# Side-chain changes in a nanobody against a phage tail assembly protein

The target is a phage tail assembly protein from Gammaproteobacteria.

Target sequence: MKKTSVTIKLEYPIEYGEETISEIVLKRPKGKHLRKLPAEMDMDDILLFAGELSDLTPAQIDELDAADITKIQEKISGFLERGQKTGKKPKG

Starting nanobody, numbered sequentially rather than by an antibody scheme: DVQLVESGGGLVQPGGSLRLSCAASESIDSGASLAWYRQGPGEQRELVAVIIGDRYRFYADSVKGRFTISRDNAKNMVYLLMSNLRPEDTAVYYCNRLDATPWGQGTQVTVSS

Predicted starting complex, target first:
């Protein structure tokens, strides 16, 4: 399956303004996103990267629960893996 | 399936160092992500460090600058070198592939003055 994004359902939906957000959609990173990403990352780097890959504003990102940030970190780490997602034959 | 077994925990004084080891039962793809988590008493498990293939590393802010994750693919090992340990680092430490179950038994680290 060719996908340009992945969806993460939030364990703790965020309420910002008048909206409740129950999921975050992350685009697959492109070269322009990767050029900005340091080899040693902290949480700020992860959250900035997630914001660039999503439609959420920085203020909305700031409202995420720590458990959901961990899910996002795990998905981002999967995007960055070598050989698992780029050179591997899809299921079959 | 791959089993991951943690070891190397113990009792240390504040400021001390420990190296945790995580032995995999079989080879893990060199591009895969491997992580250390920890769980203190009555707390939720938290992500501490990730090594992503051979290029990227992530560290939680509470440990950045003090902990170093590394891997030795020839030995099927992942390590967490912990320096300048603090009482708040006291926890059971777990190694796992990202987003994976089940969890091992972990290894206890106790930092006590």

All structures and shifts in binding described here are computed predictions, not measurements.

## Step 1: serine 33 to aspartate

Changing serine 33 to aspartate in the nanobody's CDR1 makes predicted binding far weaker. Ser33 rests against the target's Glu81 and hydrogen bonds to it through both backbone and side chain. The variant has no reliable bound structure, but the likely trouble is a carboxylate facing another carboxylate where a hydroxyl could donate a hydrogen bond. The starting sequence remains the working design.

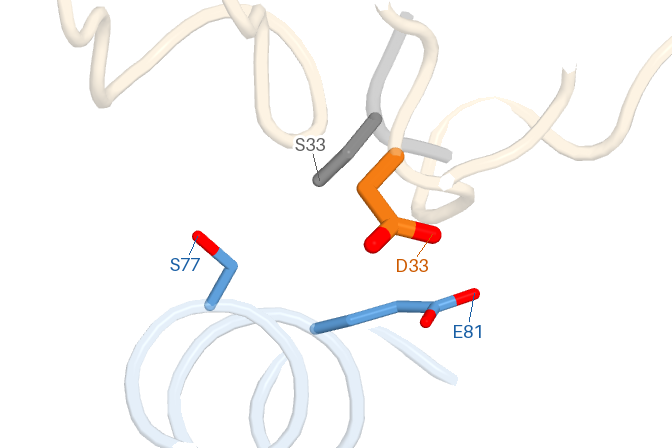
Serine 33 to aspartate beside target Ser77 and Glu81, with the old side chain gray, the new one orange and target residues blue. These views use one predicted model apiece and draw its polar contacts as dashes; the text follows the consensus of the predictions, so the two can differ.

## Step 2: alanine 32 to asparagine, phenylalanine 58 to isoleucine

Alanine 32 to asparagine with phenylalanine 58 to isoleucine is predicted to bind worse, and the pair is dropped. In CDR2, Phe58 spreads across target Met41, Asp42, Met43, Ile46 and Gln73. Isoleucine reaches only Met41 and Ile46, and the nanobody's Tyr56 loses its contact with target Ala39. Position 32 stays peripheral, so the lost packing is a plausible cause, though the changes are not separated.

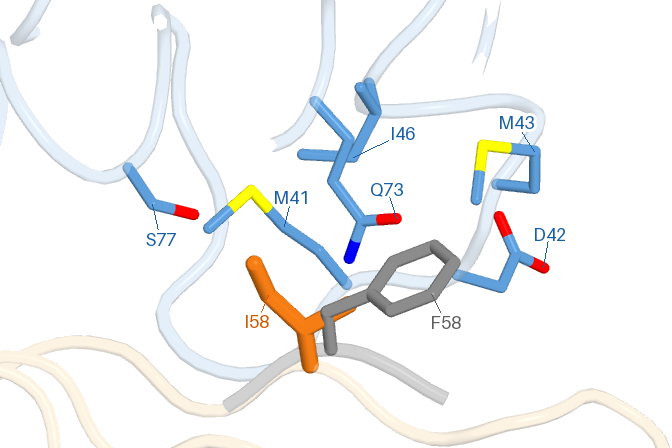
Phenylalanine 58 to isoleucine among target Met41, Asp42, Met43, Ile46 and Gln73.

## Step 3: glycine 31 to histidine, arginine 55 to lysine

Predicted affinity is essentially unchanged by glycine 31 to histidine with arginine 55 to lysine. Gly31 only grazes target Glu81, whereas histidine lies against Gln84 and Lys85 and hydrogen bonds to the Gln84 backbone. Nanobody position 55 keeps its positive charge and stays at the fringe, near target Ala39. The added contacts bring no net benefit, and neither change is kept.

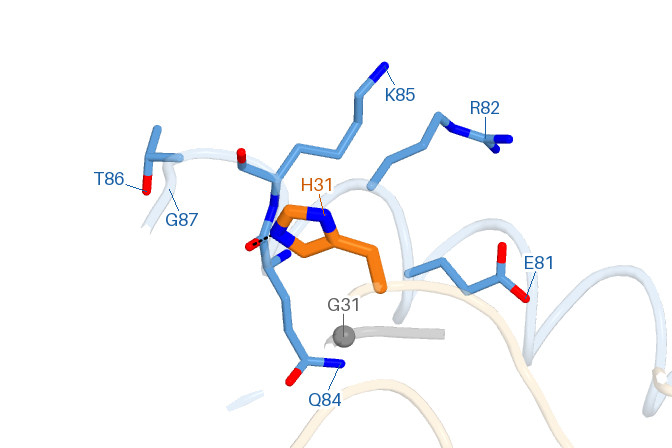
Glycine 31 to histidine near target Glu81, Arg82, Gln84 and Lys85.

## Step 4: isoleucine 52 to arginine, tyrosine 56 to valine

Isoleucine 52 to arginine with tyrosine 56 to valine is expected to hurt badly, and both are discarded. These CDR2 residues cover a largely hydrophobic surface: Ile52 sits on target Ser77, Leu80 and Glu81, and Tyr56 on Leu37, Ala39, Met41 and Leu80. The variant cannot be placed with confidence. Either burying a long, charged arginine or shrinking the ring to valine could be responsible.

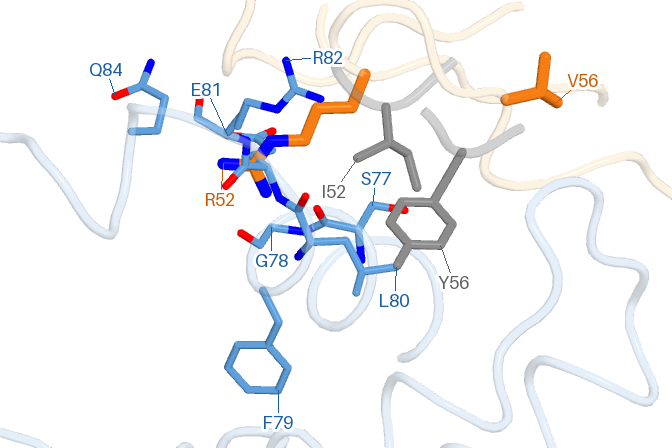
Isoleucine 52 to arginine and tyrosine 56 to valine, overlaid on the working design's pose near target Ser77, Leu80 and Glu81.

## Step 5: alanine 32 to serine, leucine 98 to tyrosine

With alanine 32 to serine and leucine 98 to tyrosine, predicted binding is stronger, and both enter the working design. Ser32 brushes target Glu81 as alanine does. In CDR3, Tyr98 lies on the same helical target residues as leucine, Glu74 and Ser77. A more polar side chain may suit that surface, but the contacts neither explain the gain nor show which change supplies it.

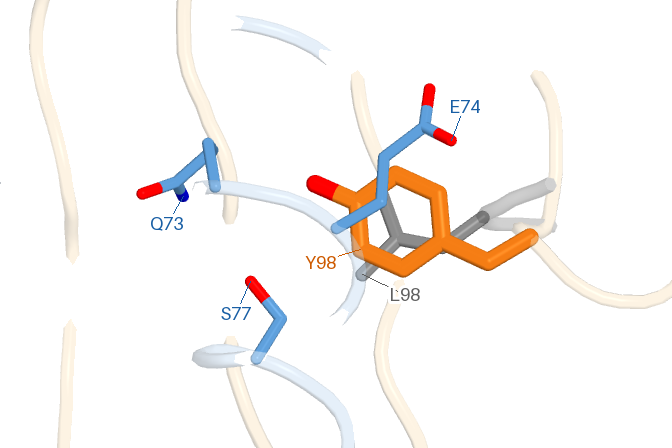
Leucine 98 to tyrosine against target Gln73, Glu74 and Ser77.

## Step 6: serine 33 to isoleucine, phenylalanine 58 to leucine

Predicted affinity decreases sharply with serine 33 to isoleucine and phenylalanine 58 to leucine, so neither is kept. No dependable complex emerges. Isoleucine lacks the hydroxyl that Ser33 offers target Glu81, and leucine probably covers less of the patch around target Met41, Met43 and Ile46 than a flat ring does. The damage could come from either site.

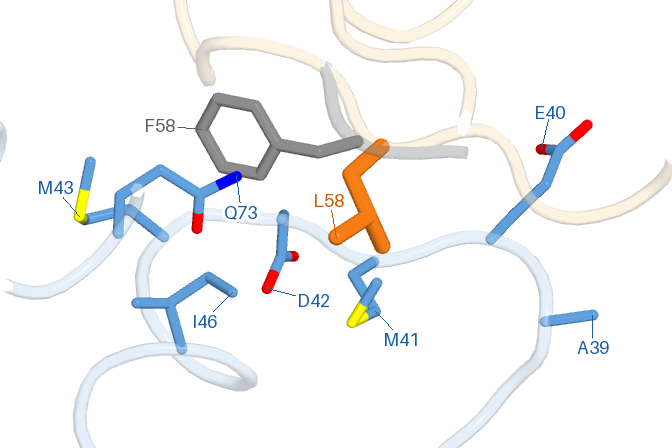
Phenylalanine 58 to leucine, superimposed on the working design's pose with target Met41, Met43, Ile46 and Gln73.

## Step 7: tyrosine 56 to phenylalanine

Tyrosine 56 to phenylalanine, on its own, is predicted to be very harmful, and tyrosine stays. Phenylalanine ought to fit against target Leu37, Ala39, Met41 and Leu80, yet the variant has no well-defined binding position. Only the hydroxyl is missing, so it seems to matter. The modelled contacts show no hydrogen bond for Tyr56 and leave the size of the loss unexplained.

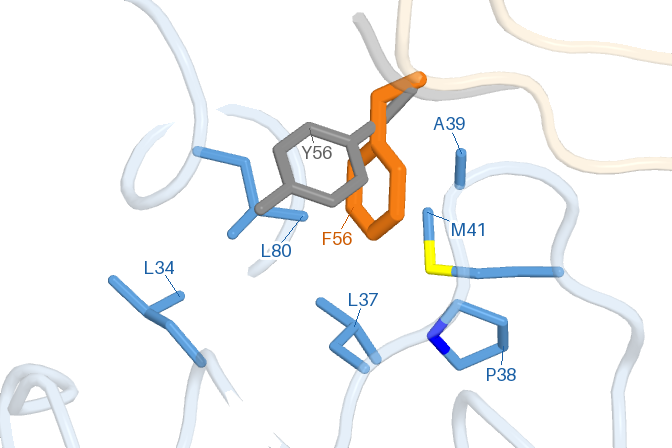
Tyrosine 56 to phenylalanine, overlaid on the working design's pose beside target Leu37, Ala39, Met41 and Leu80.

## Step 8: tyrosine 56 to tryptophan

Changing tyrosine 56 to tryptophan also gives much weaker predicted binding and is rejected. Tyr56 lies where the target loop carrying Leu37, Ala39 and Met41 meets helical Leu80. The larger indole may not fit that junction, though there is no trustworthy structure to check. Taken with phenylalanine, this suggests that being aromatic is not enough here.

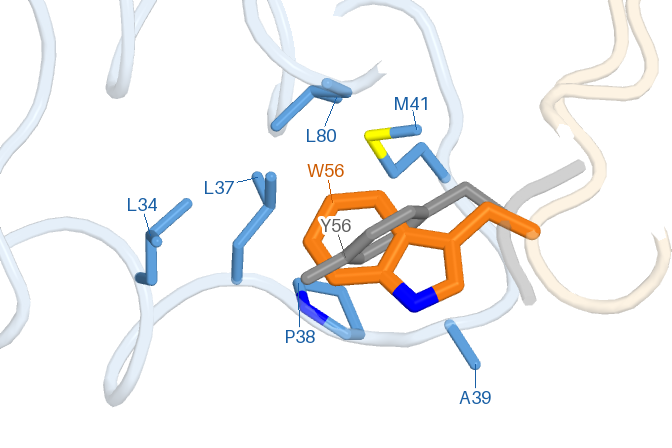
Tyrosine 56 to tryptophan, placed on the working design's pose among target Leu34, Leu37, Met41 and Leu80.

## Step 9: phenylalanine 58 to valine, tyrosine 98 to asparagine

Phenylalanine 58 to valine with tyrosine 98 to asparagine is predicted to be harmless but no improvement, so the working design stands. Val58 holds target Met41 and Ile46 while giving up Asp42, Met43 and Gln73. Asn98 keeps target Glu74 but loses Ser77.

Elsewhere, nanobody Ser33 settles against target Glu81, and nanobody Arg57 against target Glu40. These gains, or asparagine itself, may offset the smaller footprint. In this combination, at least, the ring at 58 is dispensable.

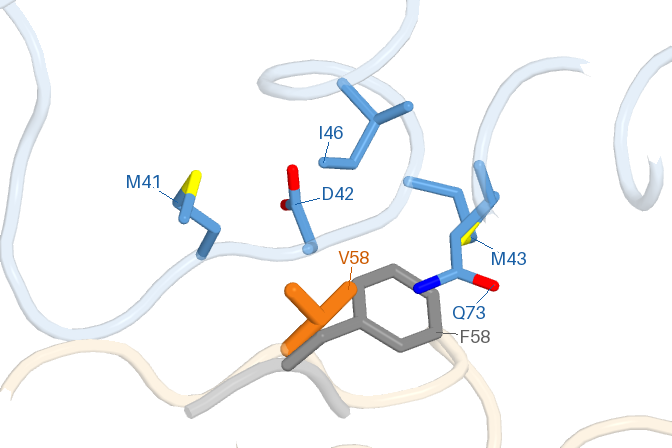
Phenylalanine 58 to valine with target Met41, Asp42, Met43, Ile46 and Gln73.

## Step 10: tyrosine 56 to isoleucine

After changing tyrosine 56 to isoleucine, the nanobody is predicted to bind far worse, and the change is dropped. Its position on the target becomes uncertain. Isoleucine is greasy enough for target Leu37, Met41 and Leu80, but it is short and branched and has no hydroxyl. Hydrophobicity alone apparently cannot stand in for tyrosine.

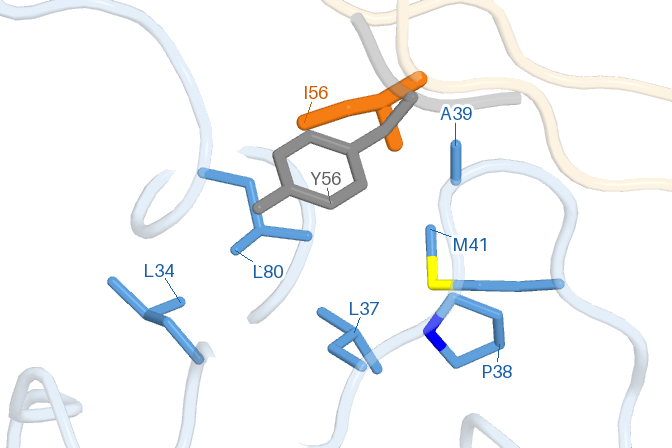
Tyrosine 56 to isoleucine, overlaid on the working design's pose near target Leu37, Ala39, Met41 and Leu80.

## Step 11: tyrosine 56 to aspartate, tyrosine 59 to asparagine

Tyrosine 56 to aspartate with tyrosine 59 to asparagine causes a large decrease in predicted affinity and is set aside. Tyr59 leans on target Glu40 and pairs backbone to backbone with Met41, a bond asparagine could in principle keep. Aspartate at 56 would put a charge among the target's leucines and methionine. That is the likelier problem, but no credible complex is available to confirm it.

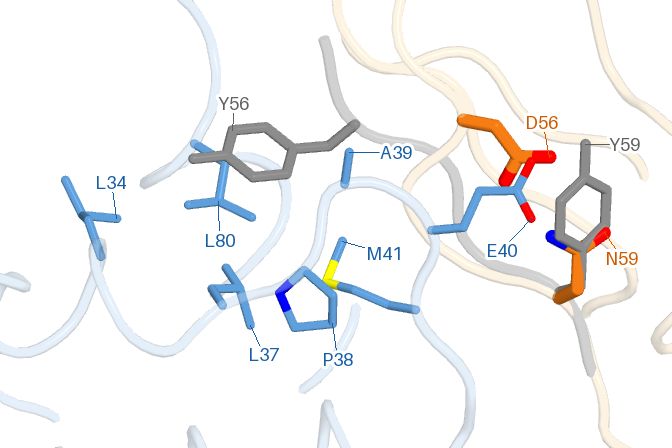
Tyrosine 56 to aspartate and tyrosine 59 to asparagine, laid onto the working design's pose with target Leu37, Glu40, Met41 and Leu80.

## Step 12: tyrosine 98 to histidine

Tyrosine 98 to histidine is predicted to be helpful and joins the working design. His98 stays against target Glu74, gives up the packing on Ser77 and gains a hydrogen bond to Glu81. As the only change, it earns the credit. A compact hydrogen-bond donor probably serves better between these glutamates than the bulkier phenol.

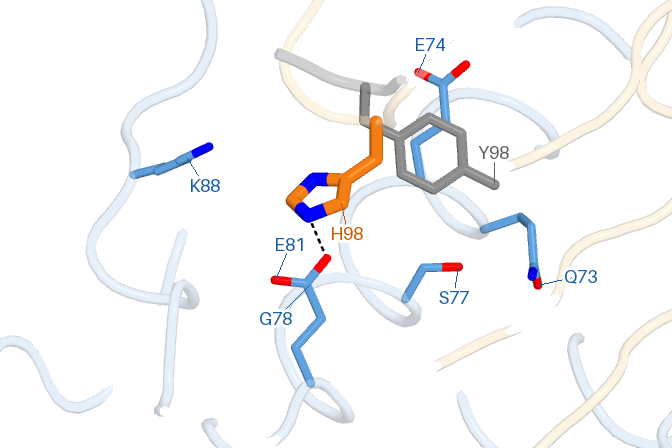
Tyrosine 98 to histidine beside target Gln73, Glu74, Ser77 and Glu81.

## Step 13: isoleucine 52 to arginine, arginine 57 to serine

Predicted binding is far weaker with isoleucine 52 to arginine and arginine 57 to serine, and neither is carried forward. Arg57 binds target Ala39 and Met41 through main-chain hydrogen bonds, which serine could also make. Suspicion therefore falls on arginine crowding Ile52's place against target Ser77, Leu80 and Glu81. However, it again comes with a second change, and the bound arrangement is unresolved.

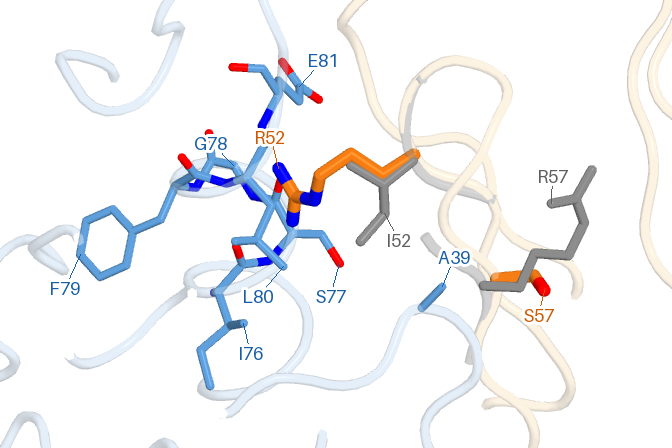
Isoleucine 52 to arginine and arginine 57 to serine, superimposed on the working design's pose near target Ala39, Ser77, Leu80 and Glu81.

## Step 14: glycine 31 to leucine

Glycine 31 to leucine is expected to hurt, so glycine remains. In the working design, Gly31 now makes a main-chain hydrogen bond with target Arg82. Leucine loses it and merely skims Glu81, Gln84 and Pro90. A new bond from the nanobody's Ile52 backbone to target Gln84, and His98 packing against target Ser77, do not compensate. Histidine is tolerated in step 3, perhaps because it makes contacts of its own and that design has no Arg82 bond to lose.

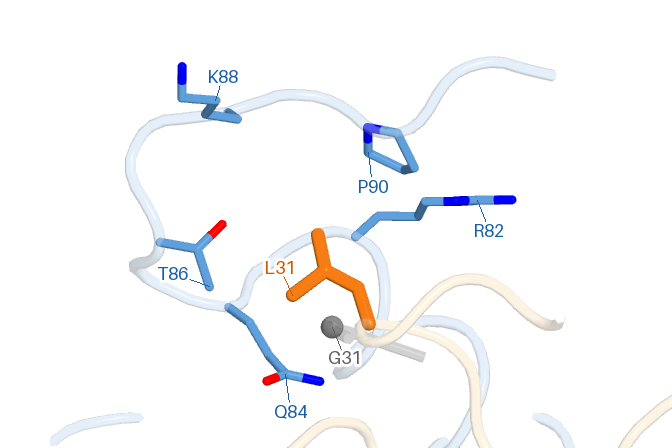
Glycine 31 to leucine near target Arg82, Gln84 and Pro90.

## Step 15: histidine 98 to glutamine, aspartate 99 to glycine

Predicted affinity increases with histidine 98 to glutamine and aspartate 99 to glycine, and both pass into the working design. Gln98 still rests on target Glu74, but trades the Glu81 hydrogen bond for bonds to Gln73 and Ser77. The nanobody's Tyr37 loses its bond to Glu74.

The flexible amide, both donor and acceptor, seems well matched to this polar helix face. Gly99, just within reach of Glu74, also removes a negative charge near an acidic surface, although Asp99 by this stage only brushes target Lys91. Either change could contribute.

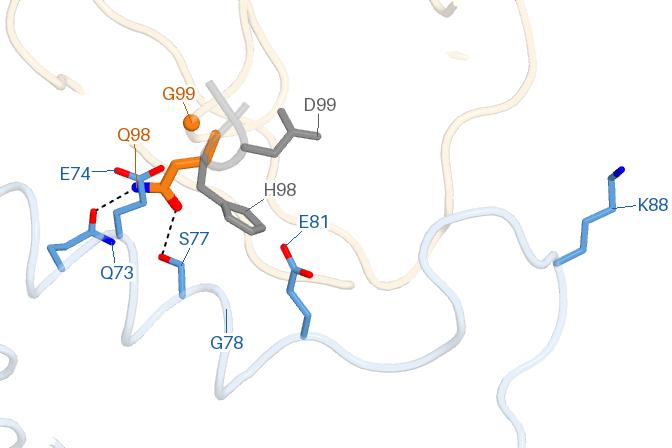
Histidine 98 to glutamine and aspartate 99 to glycine with target Gln73, Glu74, Ser77 and Glu81.

## Step 16: isoleucine 52 to methionine

Isoleucine 52 to methionine is predicted to bind worse and is not kept. Methionine retains target Ser77 and Leu80, but leaves Glu81 and reaches Met41. The nanobody's Phe58 loses its own contact with Met41, while its Tyr59 gains one with target Glu40. The longer side chain may be disturbing a neighbor's packing more than adding to it.

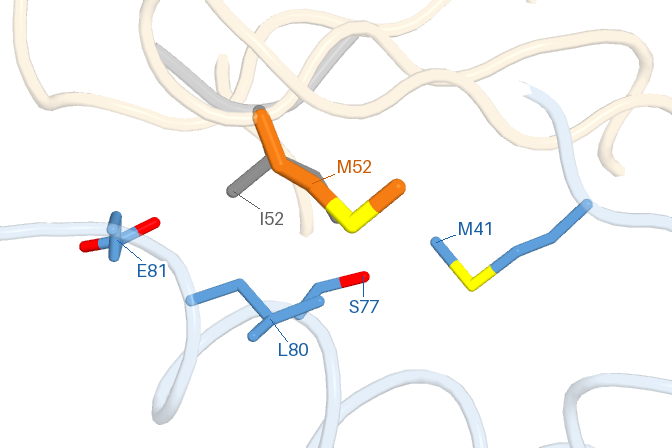
Isoleucine 52 to methionine among target Met41, Ser77, Leu80 and Glu81.

## Step 17: serine 32 to proline, phenylalanine 58 to serine

Together, serine 32 to proline and phenylalanine 58 to serine are predicted to be very harmful, and both are discarded. The variant finds no convincing place on the target. A small hydroxyl side chain at 58 would leave target Met41, Met43 and Ile46 poorly covered. Ser32 hardly meets the target, but proline could distort CDR1 just where Ser33 grips target Glu81.

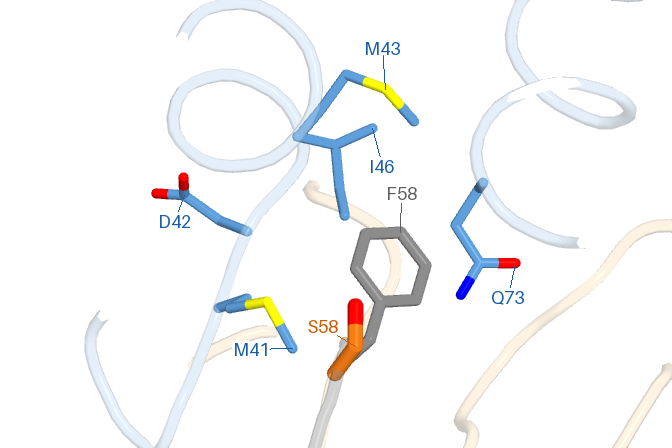
Phenylalanine 58 to serine, overlaid on the working design's pose beside target Met41, Met43, Ile46 and Gln73.

## Step 18: isoleucine 52 to leucine

Changing isoleucine 52 to leucine makes predicted binding much weaker, so isoleucine stays. Leucine touches target Ser77 and Leu80 but not Glu81, and the nanobody shifts on the target. Its Gly31 loses the backbone bond to target Arg82, while its Tyr59 picks up target Glu40. Since these side chains are isomers, the position of the branch appears to matter for seating the nanobody.

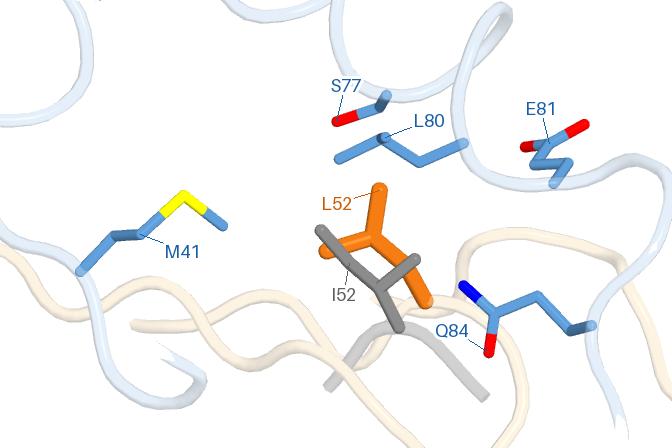
Isoleucine 52 to leucine with target Met41, Ser77, Leu80, Glu81 and Gln84.

## Step 19: aspartate 29 to tryptophan, tyrosine 56 to phenylalanine

Aspartate 29 to tryptophan with tyrosine 56 to phenylalanine decreases predicted affinity steeply and is rejected. Asp29 lies at the rim, in glancing contact with target Arg82, Gly83 and Gln84. Without a reliable complex, the tryptophan's effect is unclear. Phenylalanine at 56 is damaging alone in step 7 and could account for this result too.

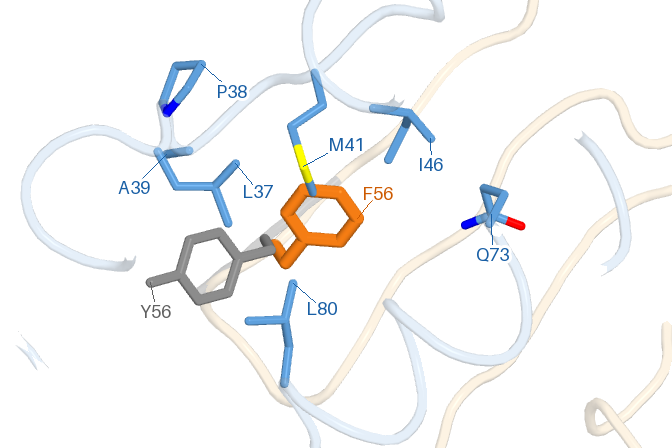
Tyrosine 56 to phenylalanine, placed on the working design's pose among target Leu37, Ala39, Met41 and Leu80.

## The final design and what the target wants

The best design is the one from step 15, which is predicted to bind far better than the start. Its net changes are alanine 32 to serine, leucine 98 to glutamine and aspartate 99 to glycine.

Final nanobody: DVQLVESGGGLVQPGGSLRLSCAASESIDSGSSLAWYRQGPGEQRELVAVIIGDRYRFYADSVKGRFTISRDNAKNMVYLLMSNLRPEDTAVYYCNRQGATPWGQGTQVTVSS

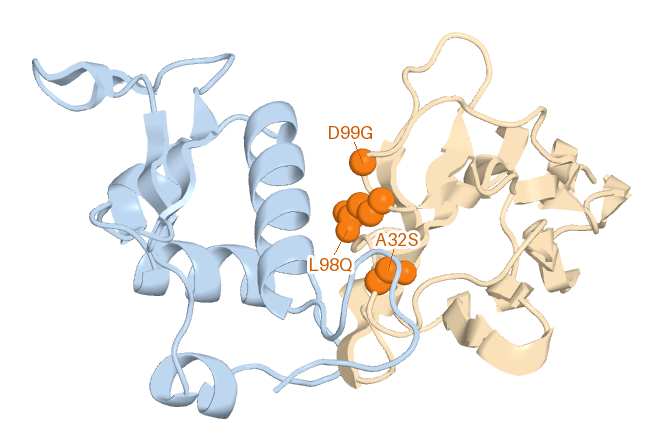
The final complex, with the target pale blue, the nanobody pale orange and the side chains that differ from the start as orange spheres.

The predictions favor a closely fitted CDR2 over target Leu37, Met41 and Leu80, with tyrosine at 56 and isoleucine at 52. Even near relatives fare poorly at these positions. Phenylalanine at 58 gives broad coverage around target Met43 and Ile46, although valine is tolerated alongside Asn98. The backbones of nanobody Arg57 and Tyr59 pair with the target loop at Ala39 and Met41. From the framework, Lys64 forms a salt bridge with target Asp42, Asp61 bonds to the target's Met43 backbone, and Leu47 rests on target Gln73.

Around that core, the predictions favor hydrogen bonding: Gly31 to the backbone of target Arg82, the Ser33 hydroxyl to target Glu81, and a polar residue at 98 facing target Gln73, Glu74 and Ser77. Glutamine followed by glycine is the best combination tried there. They disfavor an acid at 33, leucine at 31 and every replacement tried at 52 or 56.